Fitting an antibody to a plasmid stabilization protein

A surface that mixes aromatic, aliphatic and charged side chains poses a double problem: a binder must cover the oily groups while compensating the polar ones for the water they lose. The target here, a plasmid stabilization system protein from Planctomycetota, presented such a surface to an antibody Fv.

Target sequence: MDERPFWFHPDASAEVLVAHDRYGEVTFKLAERFQDELERSRQTITRGPQVWPEYLYGTQRYLLKGFPYFIVYRAVPDRIEIIAVAHERQRPGYWADRTVS

Starting antibody: VH: QVQLVQSGGGVVQPRRSLRLSCAASGFPFLVIDMHWVRQAPGKGLEWVAVISQDGVDKYYADSVKGRFTVSRDNSKNTLYLQMNSLRAEDTSVYYCARLYVVPGLSPKSRNALDTWGQGTLVTVSS VL: QPVLTQPPSASGSPGQRVTISCSGSSSNIGSRAVNWYQQLPGTAPKLLIYSNNKRHSGVPDRFSGSKSGTSASLAISGLQSEDEAVYYCAAGDSSRPGSVVFGGGTKLTVL

The two are predicted to dock like this:
Amino acid sequence: MDERPFWFHPDASAEVLVAHDRYGEVTFKLAERFQDELERSRQTITRGPQVWPEYLYGTQRYLLKGFPYFIVYRAVPDRIEIIAVAHERQRPGYWADRTVS
Amino acid sequence: QVQLVQSGGGVVQPRRSLRLSCAASGFPFLVIDMHWVRQAPGKGLEWVAVISQDGVDKYYADSVKGRFTVSRDNSKNTLYLQMNSLRAEDTSVYYCARLYVVPGLSPKSRNALDTWGQGTLVTVSS
Amino acid sequence: QPVLTQPPSASGSPGQRVTISCSGSSSNIGSRAVNWYQQLPGTAPKLLIYSNNKRHSGVPDRFSGSKSGTSASLAISGLQSEDEAVYYCAAGDSSRPGSVVFGGGTKLTVL
């Protein structure tokens, strides 16, 4: 199955790194679990990007299992754009300016 | 702990080829642009190449364009530099480095390199 | 030839303040952020300052950066013997996406 590549908005990349490092301050293993769940989520989204709930500003969202984060994304013809990796307590739509090209 | 561990250097004759590897650990490699920077013995730093997180966009310094190819394998968390048609002036310590990304930086400020590999010496001599 | 111009050397006594200049053009320092690196002998460069004037994690506050027009400066106050190193400025370039240009490096000697 041809799978579109993921492309992370730079601010989404920063969010991933901040979360990963924060979990690493707790234990190395927890940071590994976060990274593994992110990879599992990437694969799941890539297989069927249209099936996950619609969200704000023409995006969709996908909840990470076992972590209080969700992936905000939009599927375009040649890639899946990751707009945010948002903590559940953050203000809905704080990432809206990332959707304007 | 964030690490970039390099391998693949050595002594090689002019016009030959060499491939450098840079193995990443301790961070999600797939979300980060990666760079190569070199330093000739006793000289300053010279930027060589950049590759985007998804491997699609690649840019090179004029001194290596057409001879060097940067690539990455995100399934192995590994960055590569293929160096062809090597010349004496390519003799350098080669560093891989990752783009520094923090929340809220403007696009014009996304050009710092925060984690560097240990360096790999490439010597091109007859 | 390095793209950005730095003095090849600088010196100061312990406790003093030293500045290292970096000069570029409208396409690099004039349009993109300046970063500073410290390189101790035999080691990889270490990021000190990013985004013109922000300190990287773990960098003491006696290091500071500034930028004006096409020039930038690194200041080190309260100079210490462990500050003896080579310092590089760097910037992006608006004419070459994704690229980084470096200065020639300044060897700082603590007297």

All structures and outcomes described here were predicted by computer, and none was measured. Residues are numbered sequentially along each chain, not by an antibody convention. Antibody residues are identified by chain, heavy or light, and the starting antibody was the first running best.

The first round combined heavy L30I and Q53E. The leucine had rested against target F8, while the glutamine had touched target W7 and F8 and hydrogen-bonded to the F8 backbone. Engineered into the running best, the pair greatly loosened predicted binding. No reliable pose emerged to explain why, although glutamate cannot donate a hydrogen bond as glutamine can.

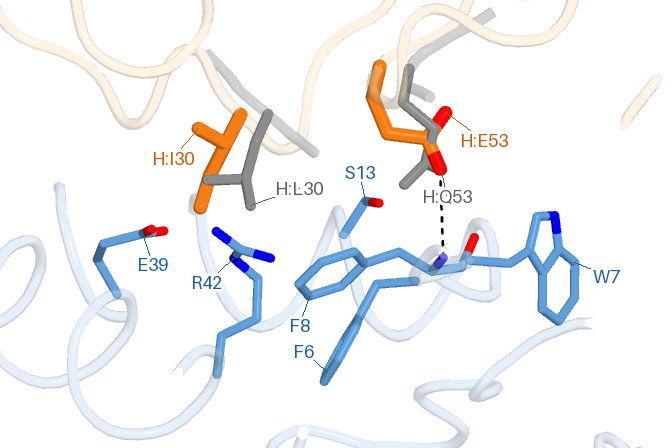
Heavy Q53E and L30I near target W7 and F8, with old side chains gray, new ones orange and target residues blue. The close-ups each come from a single predicted structure, whose polar contacts are dashed; some don't hold up in repeat predictions, and the text doesn't count them.

Round two paired heavy V31K with D54I. The valine had nestled among target F8, S13, V16 and L17, its backbone hydrogen-bonded to S13, and the aspartate had grazed target F6 and W7. Next to the running best, the variant was predicted to bind far worse. Its pose was uncertain, but burying lysine among mostly nonpolar neighbors would plausibly be costly.

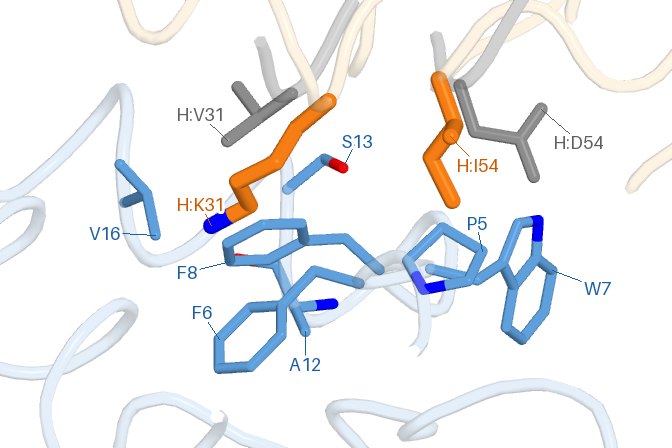
Heavy V31K and D54I laid onto the earlier pose, near target W7, F8 and V16.

Round three introduced heavy Q53N, shortening the amide bonded to target F8, and heavy N111G, at a position without lasting target contact. Taken together, they appeared to favor modelled binding and were carried forward. The asparagine kept the backbone hydrogen bond. Heavy D54 gained packing with target W7 and a salt bridge to target R79, and the heavy F27 backbone bonded to target Q35, although heavy V101 and G104 lost contacts. The shorter amide may have let its loop settle closer, but the glycine could also have contributed.

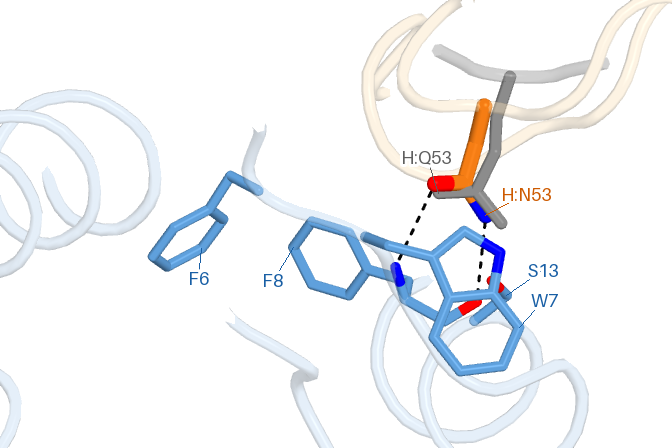
Heavy Q53N beside target W7 and F8.

In round four, heavy L30R replaced the leucine lying against target F8, and heavy V102T replaced a valine with no steady partner. The pair tightened predicted binding and joined the running best. The arginine lay against target R42, despite their like charges, and the threonine brushed target D11. Target L17 exchanged contact with heavy V31 for heavy P28, and the heavy F27 hydrogen bond disappeared. These contacts did not explain the gain.

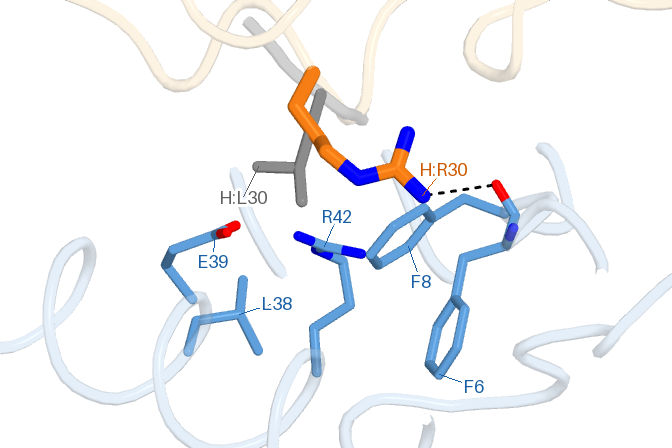
Heavy L30R near target F8, E39 and R42.

Round five tried heavy N53R and D57L, replacing the hydrogen-bond partner of target F8 and a salt-bridge partner of target R79. Compared with the running best, the variant was expected to bind far worse. It had no dependable pose, and losing either polar interaction could have been responsible.

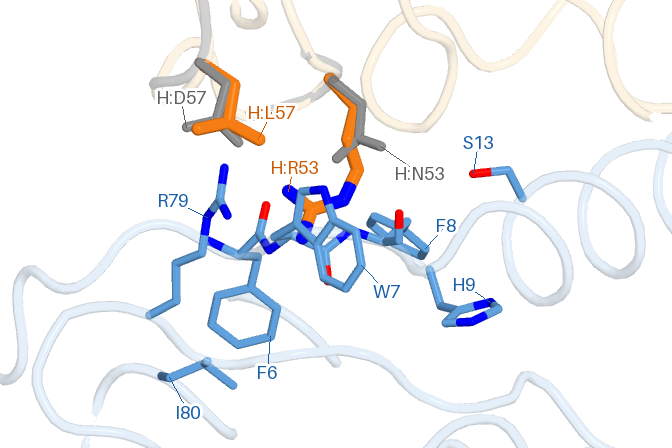
Heavy N53R and D57L laid onto the earlier pose, near target F8 and R79.

Round six combined heavy R30K and D54F. The arginine had adjoined target R42, while the aspartate had touched target P5 and W7 and paired with target R79. Together, the replacements appeared to disfavor computed binding. The lysine formed a salt bridge to target E39, and the phenylalanine met target F6, F8 and R42. These gains perhaps failed to repay the loss of the aspartate's interactions.

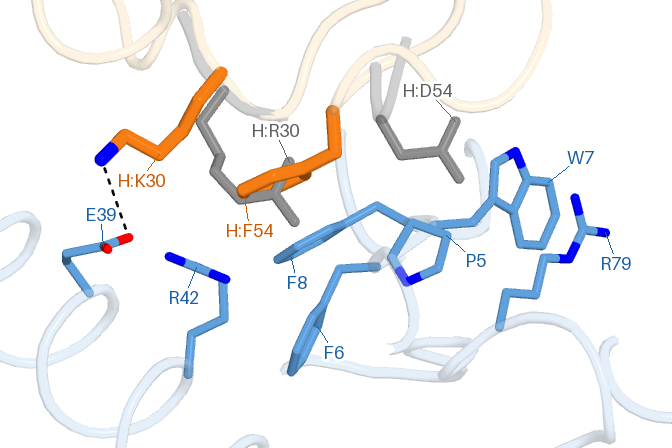
Heavy D54F and R30K among target F6, F8, E39, R42 and R79.

Round seven brought heavy V31T and G104R. The valine had contacted target F8, S13 and V16, and the glycine had skimmed target D11. Built into the running best, the pair sharply loosened predicted binding. Threonine retained the backbone hydrogen bond and most of the packing, while the arginine found no steady partner. A hydroxyl in oily surroundings or the loss of glycine's flexibility might have mattered, but the contacts hardly explained so large a drop.

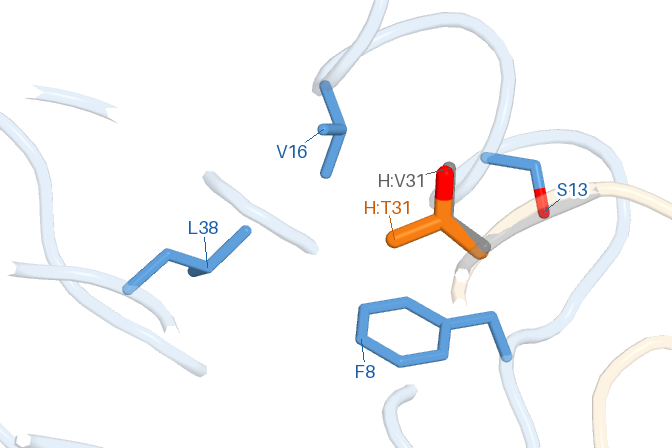
Heavy V31T beside target F8, S13 and V16.

Round eight coupled heavy V31K with D54T, altering the same valine and the aspartate paired with target R79. Beside the running best, this variant was predicted to bind far worse. The antibody adopted a different pose, with the lysine just reaching target D21 and the threonine target E25. The shift suggested that the original site accommodated one or both poorly.

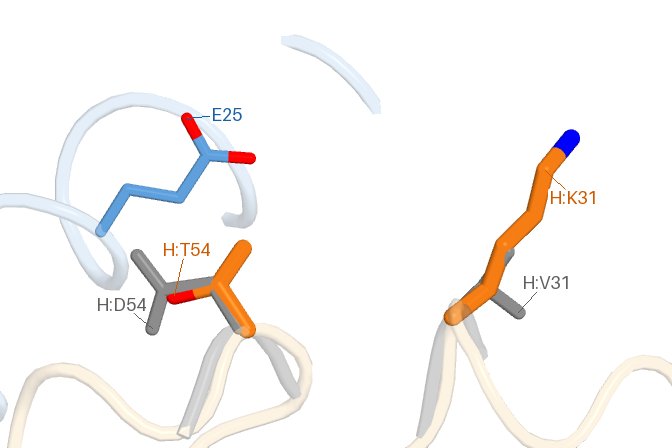
Heavy D54T and V31K with target E25, the old binder laid onto the new pose.

Round nine tested heavy F27N and Y100L. The phenylalanine had lightly touched target L17, H20 and Q35, and the tyrosine had leaned on L17. Taken as a pair, they appeared to disfavor modelled binding strongly. No trustworthy pose resulted, leaving it a conjecture that the rings covered target L17 or supported their own loops.

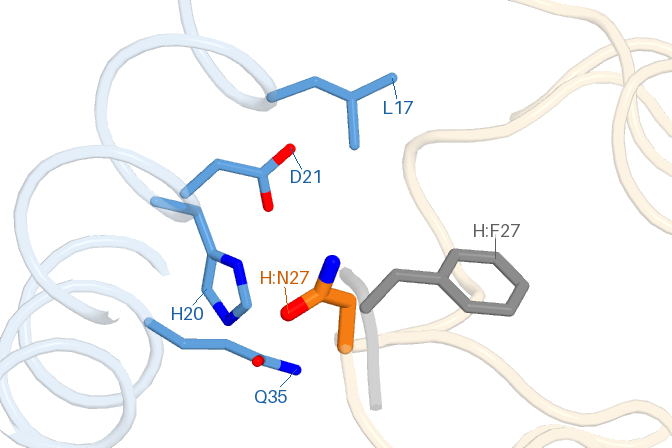
Heavy F27N laid onto the earlier pose, near target L17, H20 and Q35.

Round ten joined heavy P28R to N53M. The proline had fitted against target V16, L17, H20 and Q35, and the asparagine had bonded to target F8. Introduced into the running best, they greatly weakened predicted binding. The pose was unresolved, but exchanging a compact ring and an amide for long, flexible chains plausibly disrupted both sites.

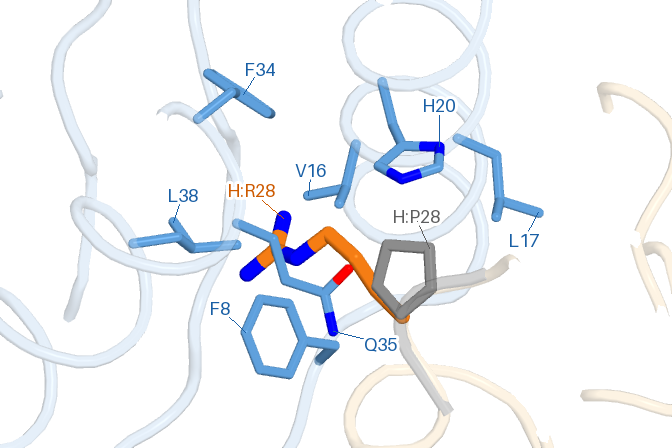
Heavy P28R laid onto the earlier pose, near target V16, L17, H20 and Q35.

Round eleven made the single replacement heavy N53Y, again at the partner of the target F8 backbone. Next to the running best, the variant was computed to bind far worse. Although no reliable pose was found, the loss could be assigned to this position, where a bulky ring probably could not reproduce the small amide's fit.

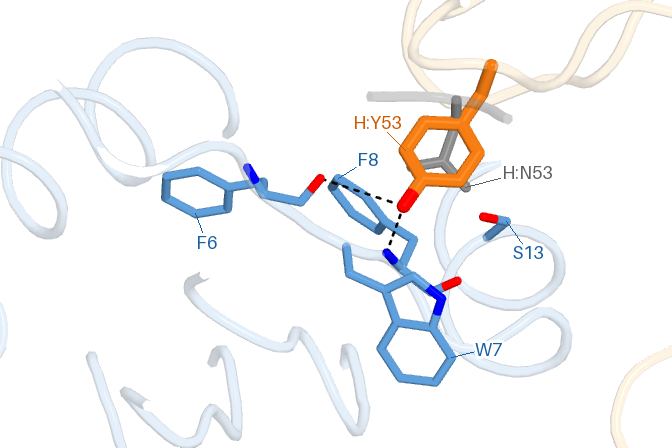
Heavy N53Y near target W7 and F8.

Round twelve examined heavy R30F, replacing the arginine beside target R42. Taken on its own, it appeared to favor predicted binding and entered the running best. The ring settled against target F8, L38 and E39. It likely helped by adding nonpolar packing while removing a repulsion between positive charges.

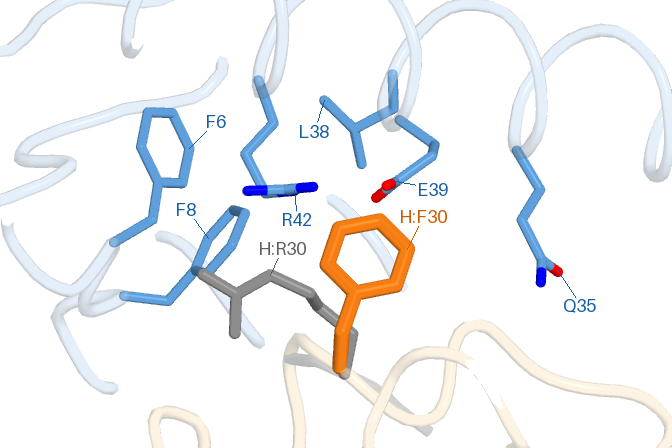
Heavy R30F among target F8, L38, E39 and R42.

Round thirteen combined heavy F27W and D54Y. The phenylalanine had grazed target H20 and Q35, and the aspartate had engaged target P5, W7 and R79. Engineered into the running best, the pair loosened predicted binding. Yet the tryptophan reached target L17, and the tyrosine lay against target F6, F8 and R42, hydrogen-bonding to E39 and R42. As in round six, new aromatic contacts seemed not to compensate for the aspartate, though neither replacement was isolated.

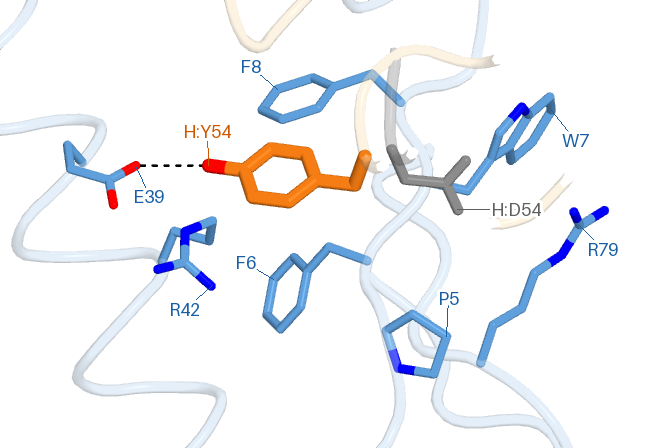
Heavy D54Y among target F6, F8, E39, R42 and R79.

Round fourteen tried heavy V31Y and P103N. The valine had sat among target F8, S13, V16 and L17, and the proline against target A14. Relative to the running best, the variant was expected to bind far worse. It gave no credible pose; tyrosine may have been too large, or the proline's rigidity may have been needed.

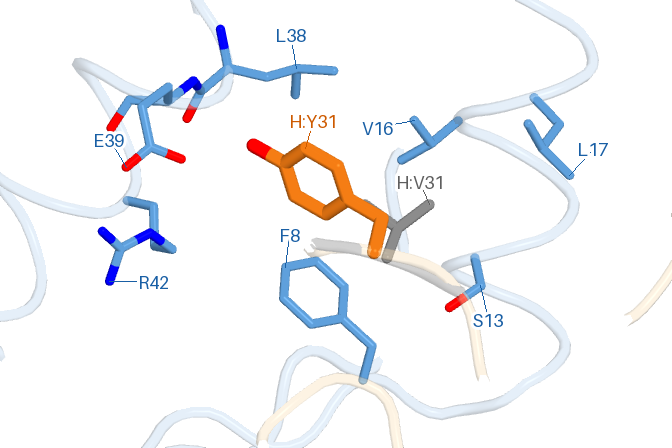
Heavy V31Y near target F8, S13, V16 and L17.

In round fifteen, heavy D54E added one methylene to the aspartate that touched target P5 and W7 and paired with target R79. On its own, it appeared to disfavor modelled binding strongly. Glutamate kept all those interactions and added target F6, so the contacts did not explain the loss. The longer chain may have held the salt bridge only with strain.

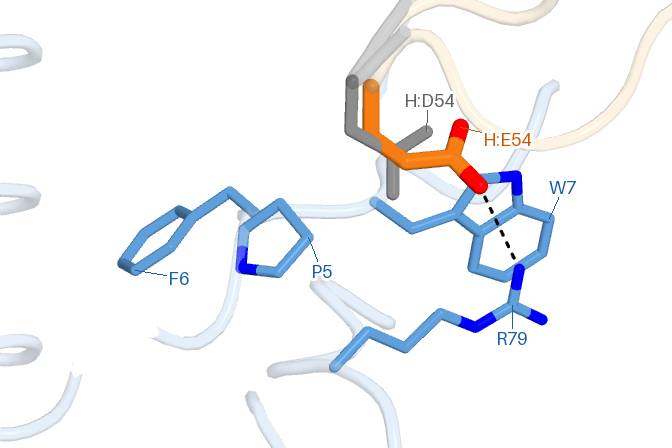
Heavy D54E beside target P5, F6, W7 and R79.

Round sixteen paired heavy F27S and D57Q. The ring had brushed target H20 and Q35, and the aspartate had formed a salt bridge to target R79. Placed in the running best, the pair loosened predicted binding. Both new residues made only glancing contacts, and heavy D54 also lost its bridge to target R79, suggesting that the two aspartates worked together.

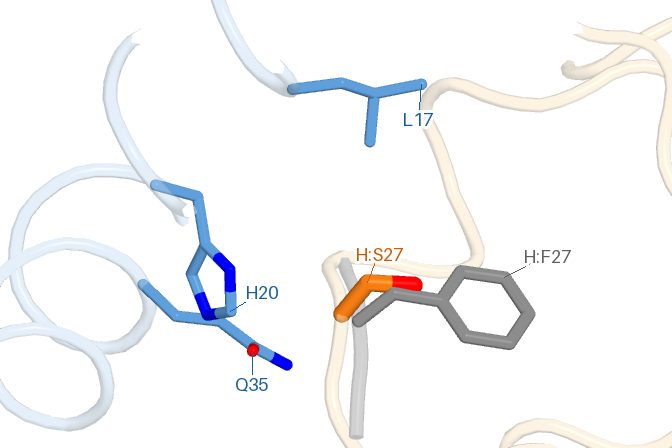
Heavy F27S near target L17, H20 and Q35.

The best design overall came from round twelve and carried heavy L30F, Q53N, V102T and N111G. It was predicted to bind far better than the starting antibody, with a confidently modelled interface.

Final antibody: VH: QVQLVQSGGGVVQPRRSLRLSCAASGFPFFVIDMHWVRQAPGKGLEWVAVISNDGVDKYYADSVKGRFTVSRDNSKNTLYLQMNSLRAEDTSVYYCARLYVTPGLSPKSRGALDTWGQGTLVTVSS VL: QPVLTQPPSASGSPGQRVTISCSGSSSNIGSRAVNWYQQLPGTAPKLLIYSNNKRHSGVPDRFSGSKSGTSASLAISGLQSEDEAVYYCAAGDSSRPGSVVFGGGTKLTVL

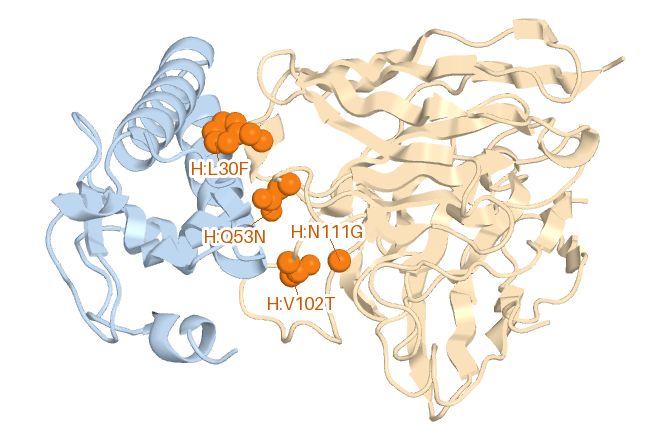
The final complex, with the target pale blue, the binder pale orange and side chains that differ from the start as orange spheres.

The predictions favored a heavy-chain interface with a nonpolar center. Heavy P28, V31, I32 and Y100 covered the helical surface around target V16 and L17, and phenylalanine at heavy position 30 reached target F8 and L38. Alongside, they favored short polar residues: asparagine at heavy 53 for the target F8 backbone, and aspartates at heavy 54 and 57 for target R79. Heavy V56, V101 and P103 added packing, and heavy R110 paired with target D11.

The clearest things to avoid, each tested alone, were tyrosine at heavy 53 and even the slightly longer glutamate at heavy 54. Paired replacements argued less directly against charge, polarity or bulk at heavy 31, and against giving up heavy P28, F27 or D57. On this target, additional contacts did not reliably improve predicted binding, and side-chain length appeared to matter alongside chemistry.